# Fitting a nanobody to a DUF5678 domain-containing protein

The nanobody covers a varied surface on its target, a bacterial DUF5678 domain-containing protein. One helix presents acidic side chains to the binder's CDR3 loop, while another helix and a strand offer largely nonpolar contacts to CDR1 and CDR2. A loop near the target's N terminus lies against the binder's framework.

Target sequence: MTQLTPKQPPRRGRIFPERTLSPEELARRKAEDEAFDQRCWAIFERVRPELIQEHYGWYVGVEPDSGDYFIDADRMQAHKKVLEKYPNTDHFVYCLNETGTTGRI

Starting nanobody: EVQLVESGGGLVQPGGSLRLSCAASGFDFMLYLMSWVRQAPGKGLEWIGRINYLGDTEYNPSLKSLVTISRDNSKNTLYLQMNSLRAEDTATYYCARSRARYDYFAYWGQGTTVTVSS

The two are predicted to dock like this:
Amino acid sequence: MTQLTPKQPPRRGRIFPERTLSPEELARRKAEDEAFDQRCWAIFERVRPELIQEHYGWYVGVEPDSGDYFIDADRMQAHKKVLEKYPNTDHFVYCLNETGTTGRI
Amino acid sequence: EVQLVESGGGLVQPGGSLRLSCAASGFDFMLYLMSWVRQAPGKGLEWIGRINYLGDTEYNPSLKSLVTISRDNSKNTLYLQMNSLRAEDTATYYCARSRARYDYFAYWGQGTTVTVSS
């Protein structure tokens, strides 16, 4: 079986350059995470009014690069639906309620 | 505030086994991939493996036979099982929160130290 060169660096033997980042680099990475979260939230806010009356308490998996979303009454299944279509993407899962969360954070 | 706290390190004899834990708080644990890395004294960081939110794992090929990563999403806890430990496994072990699209980690634990010695 032949493996094509991946887009990411190979994981075997990878040495990450530094565990502790400079304050500027850490701030940039945190801002990237926050921007990702905001993109996911924007999609959730768009679709929540259409879904919440009939599916209150369900879960919405959101893939922000495509704008697609997937719902399920079970949180793990919402995750799975996202991964079935987008197997290598980051995504977010919200609860269909007023806050988008179950209080677990 | 995102927090990752490793535990379970200590002194073990060669050939022994150890299970490390990483307690996560301040974020929805189920939404993230989690990784283990280690750093031997005077060495760079070495990637051990990662586990996605469905429990699928990927390991450093040179460590694959020695380690098992698992997670318990109901307890917000990541685990590293290590077997057949040798002196070269002496290191500080860190858990890290990761994303599929990044090859770097913004959030790391403080580490737990494993010493393999007679």

All structures and binding effects described here are computed predictions, not experimental results. Residues are numbered sequentially along each chain, without an antibody numbering scheme. Each design makes swaps in the reference, the best binder so far, and is compared with it.

## CDR1 and the flanks of CDR3

Design 1 makes the swaps M30I, L31F and Y104R. In the starting binder, Met30 rests on target Arg75 and Met76, Leu31 on target Phe92 and Val93, and Tyr104 on target Arg29.

Predicted affinity increases greatly, and this design becomes the reference. In a shifted pose, Ile30 packs against target Arg75 and forms a backbone hydrogen bond with it. Phe31 keeps the leucine's partners and adds target Tyr59, Arg75 and Thr102. Arg104 forms salt bridges with target Glu25 and Glu32, although it lies against the like-charged Arg29. Elsewhere, binder Tyr32 gains contact with target Phe92, and binder Asp28 loses its salt bridge to target Arg75. Broader aromatic packing and new charge pairs probably help, but no single swap can take the credit.

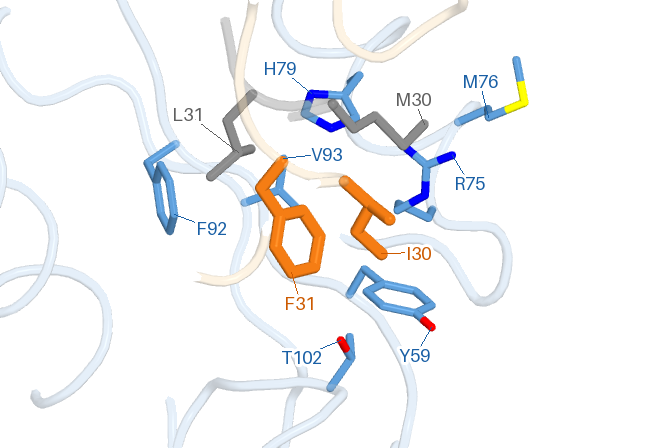
L31F and M30I are shown near target Tyr59, Arg75, Phe92 and Val93, with old side chains gray, new ones orange and target residues blue. In every panel, a dashed line is a polar contact in that particular model; the discussion ignores those that don't recur across predictions.

Design 2 combines D28F and D103N. Binder Asp28 hydrogen-bonds to the backbone of target Thr102, while Asp103 has no steady partner. Predicted affinity decreases sharply. Phe28 lies along target residues Thr101 to Ile105, and Asn103 touches target Phe16, but the Thr102 hydrogen bond disappears and binder Trp108 leaves target Leu21. These contacts do not readily explain so large a loss.

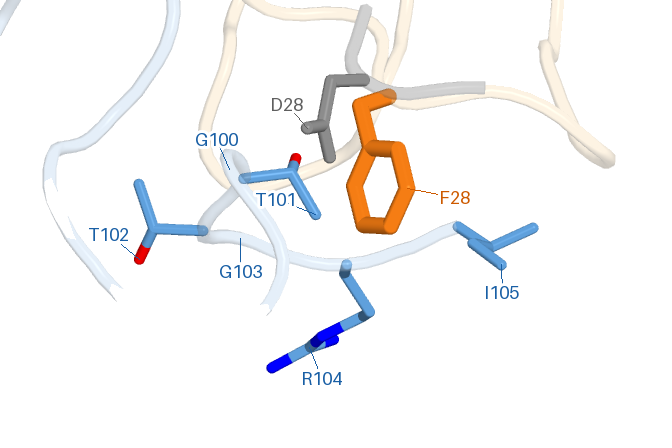
D28F is shown beside the target loop from Gly100 to Ile105.

## The acidic patch and neighboring contacts

Design 3 introduces R50Y, L54T and R99A. Binder Arg50 sits near the like-charged target Arg12, and Leu54 touches target Met76, His79 and Lys80. In CDR3, Arg99 forms salt bridges with target Asp33 and Asp37 and lies against Phe36 and Asp90. The result is a large decrease in predicted affinity, with no reliable binding pose. Alanine cannot span the surface that arginine covers, which may contribute, although the CDR2 swaps could also be responsible.

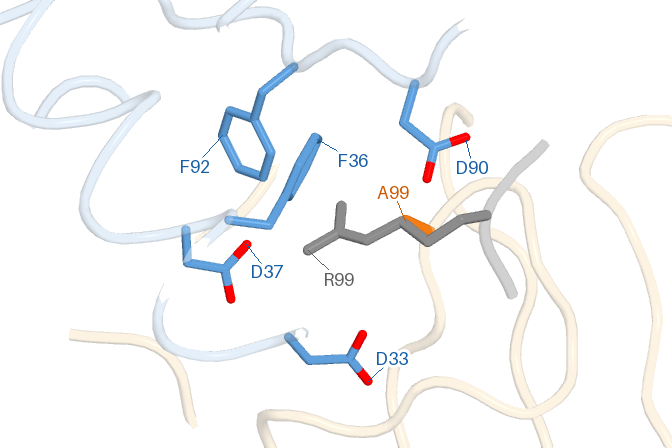
R99A is shown among target Asp33, Phe36, Asp37, Asp90 and Phe92.

Design 4 carries L54F, R97K and F105W. Binder Leu54 sits on the target helix bearing Met76, Arg97 pairs with target Asp33, and Phe105 touches target Ile15. Predicted affinity decreases steeply, and the binder cannot be placed with confidence. Each swap preserves broad chemical character, so shape may be the issue: the aromatic replacements need more room, and lysine lacks arginine's flat array of hydrogen-bond donors.

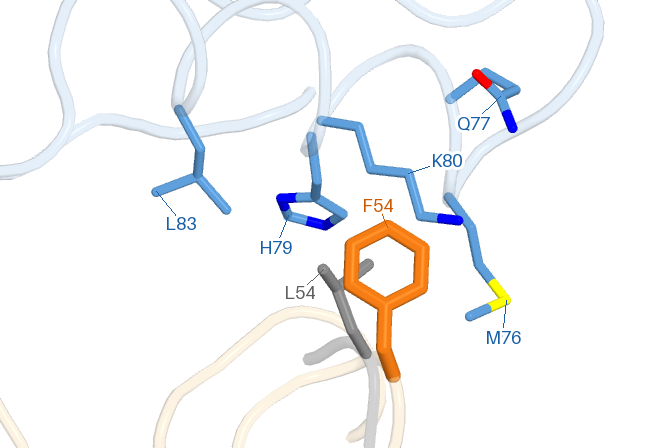
L54F is overlaid on the reference pose near target Met76, His79, Lys80 and Leu83.

Design 5 pairs I30L with A100T. Binder Ile30 packs against target Arg75 and makes a backbone hydrogen bond to it, while the backbone of Ala100 bonds to target Asp90. A large decrease in predicted affinity follows, leaving the pose uncertain. Backbone bonds require a close approach, which altered branching at either position might obstruct.

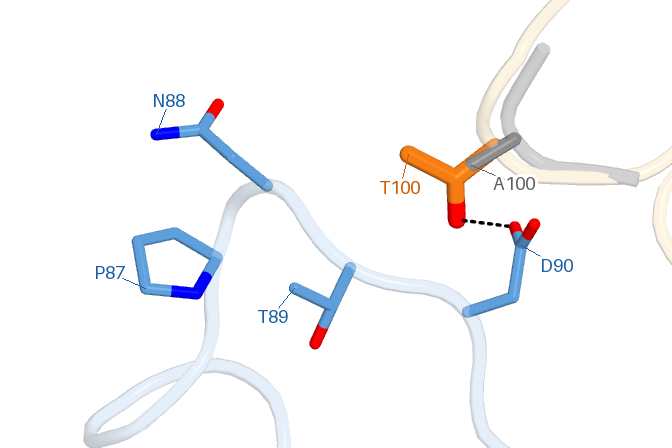
A100T is shown beside target Pro87, Asn88, Thr89 and Asp90.

Design 6 makes R97K and R99V. Both binder arginines form salt bridges with target Asp33, and Arg99 also reaches target Asp37. Predicted affinity decreases greatly, and no dependable pose emerges. Lysine keeps a charge but changes its geometry, and valine is short and has no side-chain hydrogen-bond donor, so together they plausibly loosen the hold on Asp33.

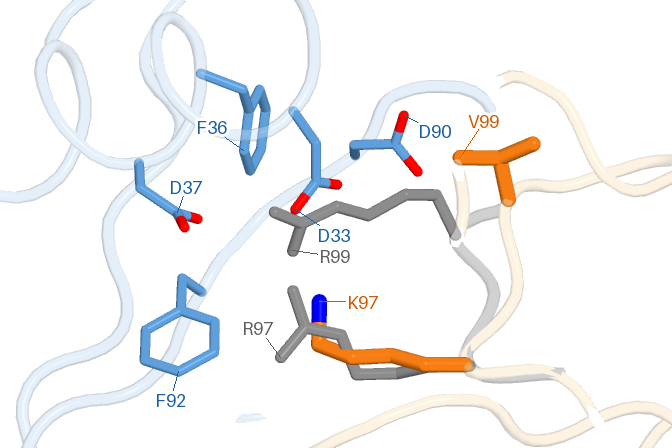
R97K and R99V are overlaid on the reference pose near target Asp33, Phe36 and Asp37.

Design 7 combines Y32I and R99H. Binder Tyr32 leans on target Phe92, and Arg99 spans the target's acidic patch and Phe36. Here predicted affinity decreases by a wide margin, without a trustworthy pose. Both replacements are shorter than the originals and may fall short of these partners.

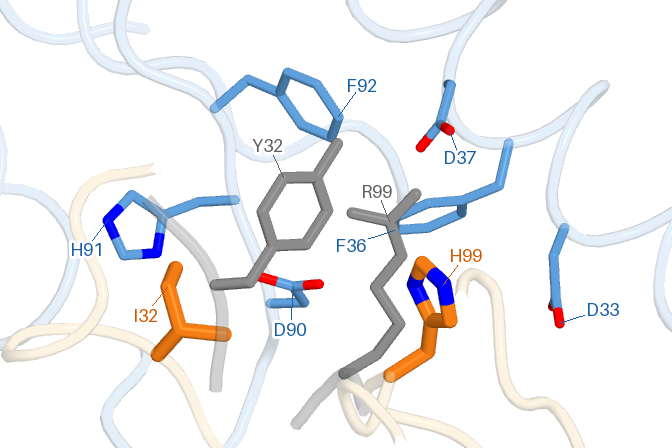
Y32I and R99H are shown with target Asp33, Phe36, Asp37 and Phe92.

Design 8 combines D28L and R99W. Binder Asp28 bonds to the backbone of target Thr102, and Arg99 pairs with target Asp33 and Asp37 while touching Phe36 and Asp90.

Predicted affinity increases, and both swaps enter the reference. The pose shifts, with Leu28 against target Thr101 and Ile105. Trp99 hydrogen-bonds to target Asp33 and packs against Phe36, Asp90 and Phe92. Binder Phe31 exchanges target Tyr59 and Arg75 for Tyr94, and binder Ile30 loses its backbone bond. Framework Asn76 gains a hydrogen bond to the backbone of target Arg104, as it also does in design 2.

Position 99 evidently does not require a positive charge. Tryptophan may suit this mixed acidic and aromatic site because it offers a hydrogen-bond donor on a larger surface than alanine, valine or histidine provides. Its contribution cannot be separated from that of Leu28.

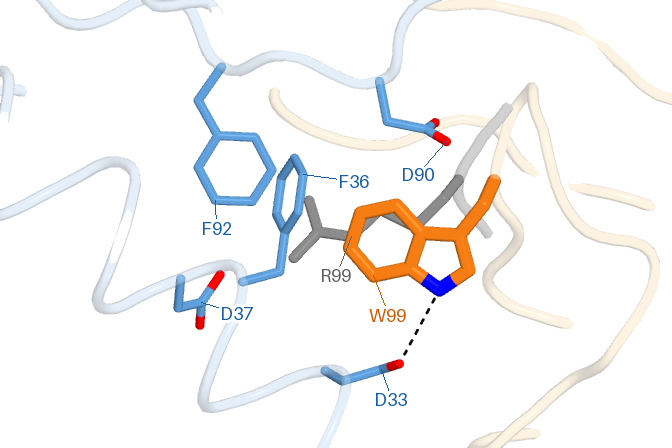
R99W is shown among target Asp33, Phe36, Asp37, Asp90 and Phe92.

## CDR2, CDR3 and the target's Asp90 loop

Design 9 introduces F27R, Y53K and Y102R. Binder Tyr53 packs against target His79 and His91 and hydrogen-bonds to the latter. Phe27 only grazes target Arg104 and Ile105, as Tyr102 does target Asp90. Predicted affinity decreases sharply, and the pose is unresolved. Losing the ring at 53 may matter, as may replacing three aromatic residues with positive charges at once.

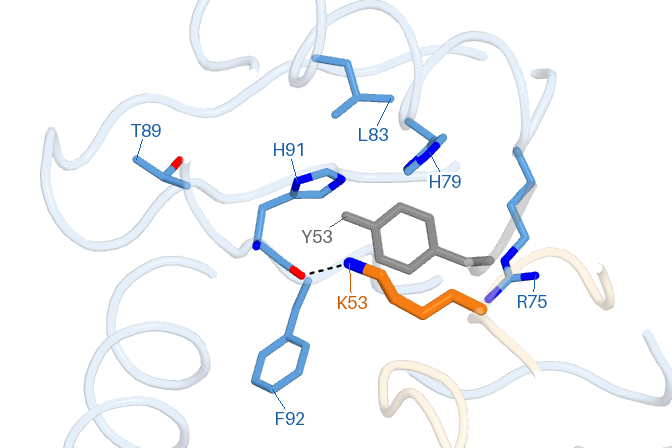
Y53K is shown near target Arg75, His79, Leu83 and His91.

Design 10 makes E58D and R97H. Binder Glu58 has no lasting target contact, whereas Arg97 forms a salt bridge with target Asp33. There is a large decrease in predicted affinity. The binder adopts a different pose in which neither new residue steadily touches the target. Loss of the salt bridge is the likelier cause, since histidine is shorter and mostly uncharged at neutral pH.

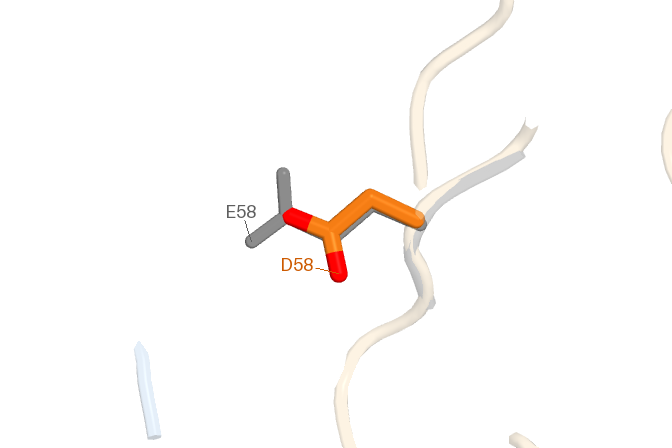
E58D is shown with the reference laid onto the new pose and no target residue near enough to draw.

Design 11 pairs A100T with Y107D. The backbone of binder Ala100 bonds to target Asp90, and Tyr107 rests on target Lys30. Predicted affinity decreases greatly, with no convincing placement of the binder. Aspartate could in principle pair with the lysine, but it gives up the ring's packing surface. A100T also appears in design 5, which casts suspicion on threonine without isolating its effect.

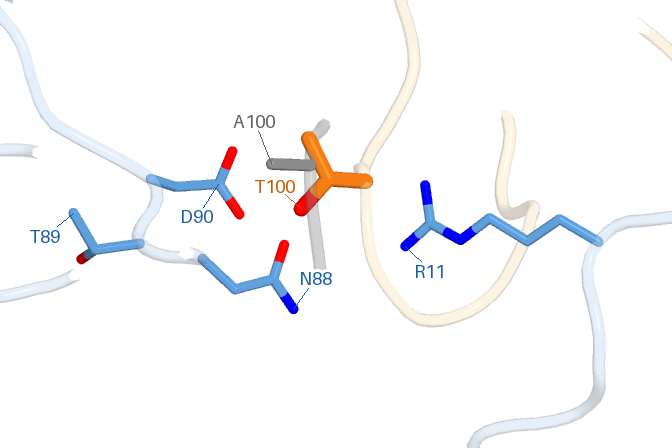
A100T is overlaid on the reference pose near target Arg11, Asn88, Thr89 and Asp90.

Design 12 carries R101L and Y102I. Binder Arg101 forms a salt bridge with target Asp65, lies along Asn88 and Thr89, and bonds through its backbone to Asp90. Binder Tyr102 only brushes that aspartate. Predicted affinity decreases steeply, and the new contacts cannot be assigned reliably. Leucine cannot replace the salt bridge, a plausible source of the loss.

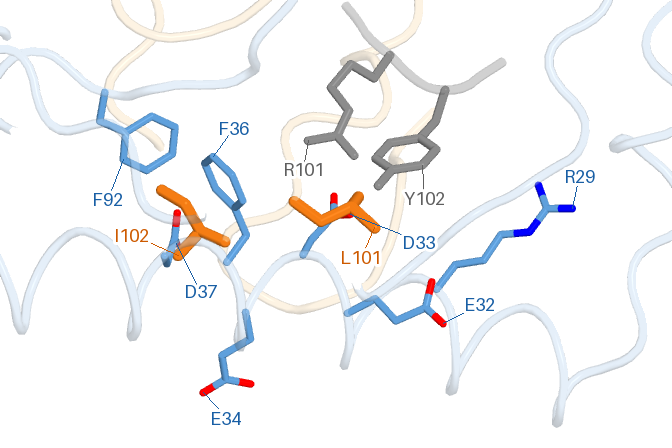
R101L and Y102I are overlaid on the reference pose with target Arg29, Asp33, Phe36 and Phe92.

## The aromatic strand and the N-terminal side of the target

Design 13 introduces F31L, D103E and Y107I. Binder Phe31 lies on target Phe92 and Tyr94, Asp103 on target Phe16, and Tyr107 on target Lys30. A large decrease in predicted affinity results. In a different pose, Leu31 meets target His79, while Glu103 and Ile107 lack steady partners. Removing two rings may take away packing that holds the reference orientation.

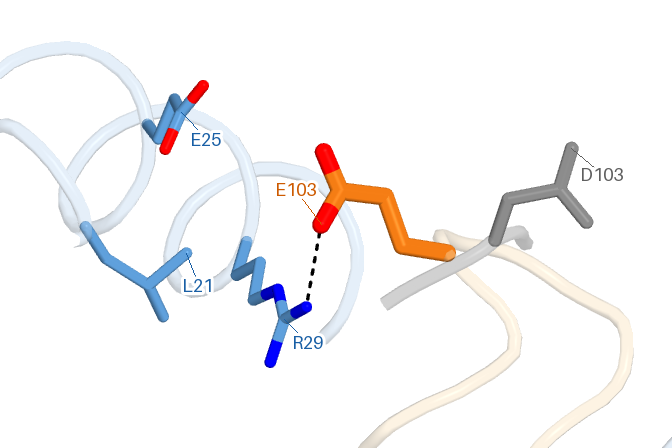
D103E is shown near target Leu21, Glu25 and Arg29, with the reference laid onto the new pose.

Design 14 makes D103M and A106W. Binder Asp103 touches target Phe16, and Ala106 sits against target Arg29 and Lys30. Predicted affinity decreases by a wide margin, and the pose is in doubt. Alanine already reaches the helix, so tryptophan may crowd it, though an effect of methionine cannot be excluded.

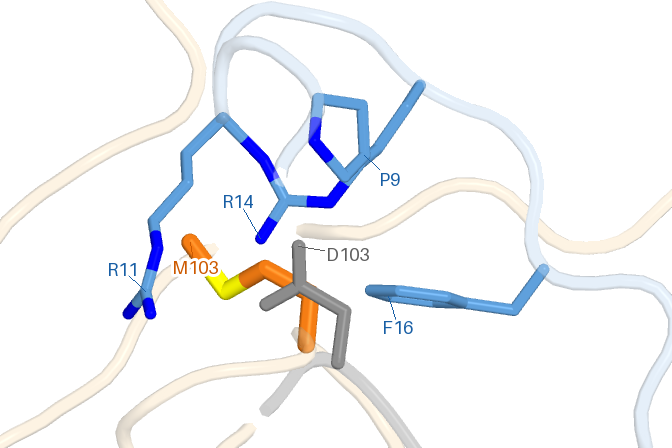
D103M is overlaid on the reference pose near target Pro9, Arg11, Arg14 and Phe16.

Design 15 combines L28I and F31L. Binder Leu28 contacts target Thr101 and Ile105, and Phe31 contacts target Phe92 and Tyr94. Predicted affinity decreases. The binder settles differently, with Ile28 on target Met76 and Leu31 on target His79. As in design 13, position 31 leaves the strand when it reverts to leucine, suggesting that its ring helps anchor CDR1 there.

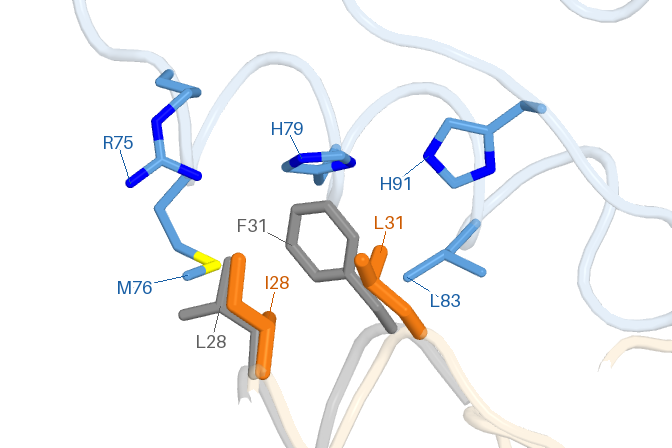
L28I and F31L are shown near target Arg75, Met76 and His79, with the reference laid onto the new pose.

Design 16 pairs Y32I with R50D. Binder Tyr32 now hydrogen-bonds to target Asp37 as well as touching Phe92, while Arg50 has no steady partner. Predicted affinity decreases greatly, and no reliable pose is found. Isoleucine lacks both the ring and the hydroxyl, a possible explanation consistent with design 7. The contacts do not reveal what the charge reversal at 50 contributes.

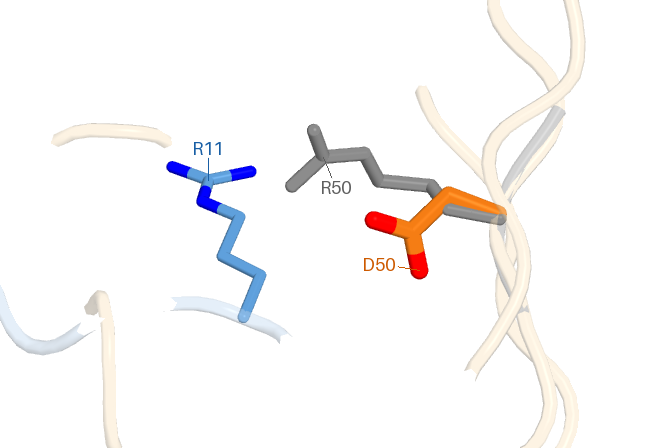
R50D is overlaid on the reference pose near target Arg11.

## The whole interface

Design 8 is the best overall, with predicted affinity far above that of the starting nanobody and a confidently modelled interface. It carries D28L, M30I, L31F, R99W and Y104R.

Final nanobody: EVQLVESGGGLVQPGGSLRLSCAASGFLFIFYLMSWVRQAPGKGLEWIGRINYLGDTEYNPSLKSLVTISRDNSKNTLYLQMNSLRAEDTATYYCARSWARYDRFAYWGQGTTVTVSS

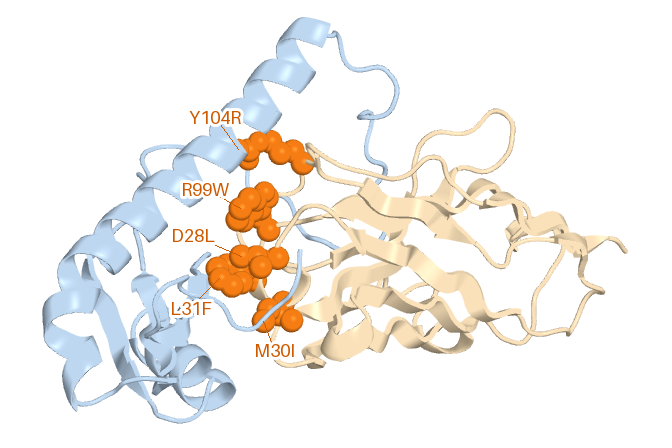
The final complex is shown with the target pale blue, the binder pale orange and side chains that differ from the start as orange spheres.

The predictions favor a binder that combines aromatic packing with polar bonds to the target's acidic residues. Binder Phe31, Tyr32 and Trp99 gather around target Phe92, and the latter two also hydrogen-bond to target Asp37 and Asp33, respectively. Arginines at binder positions 97, 101 and 104 pair with target Asp33, Asp65 and Glu32.

Around this center, the favored binder has aliphatic side chains at 28, 30 and 54, a tyrosine at 53 against target His79 and His91, and rings at 105 and 107. Small alanines at 100 and 106 allow a close approach, while framework residues including Leu45, Trp47 and Trp108 cover the target's N-terminal loop.

The predictions disfavor replacing Arg97 or Arg101, shortening the side chain at 99, removing the rings at 31, 32, 53 or 107, and adding bulk at 100 or 106. Because every design changes several residues, each of these preferences is an inference from combined swaps.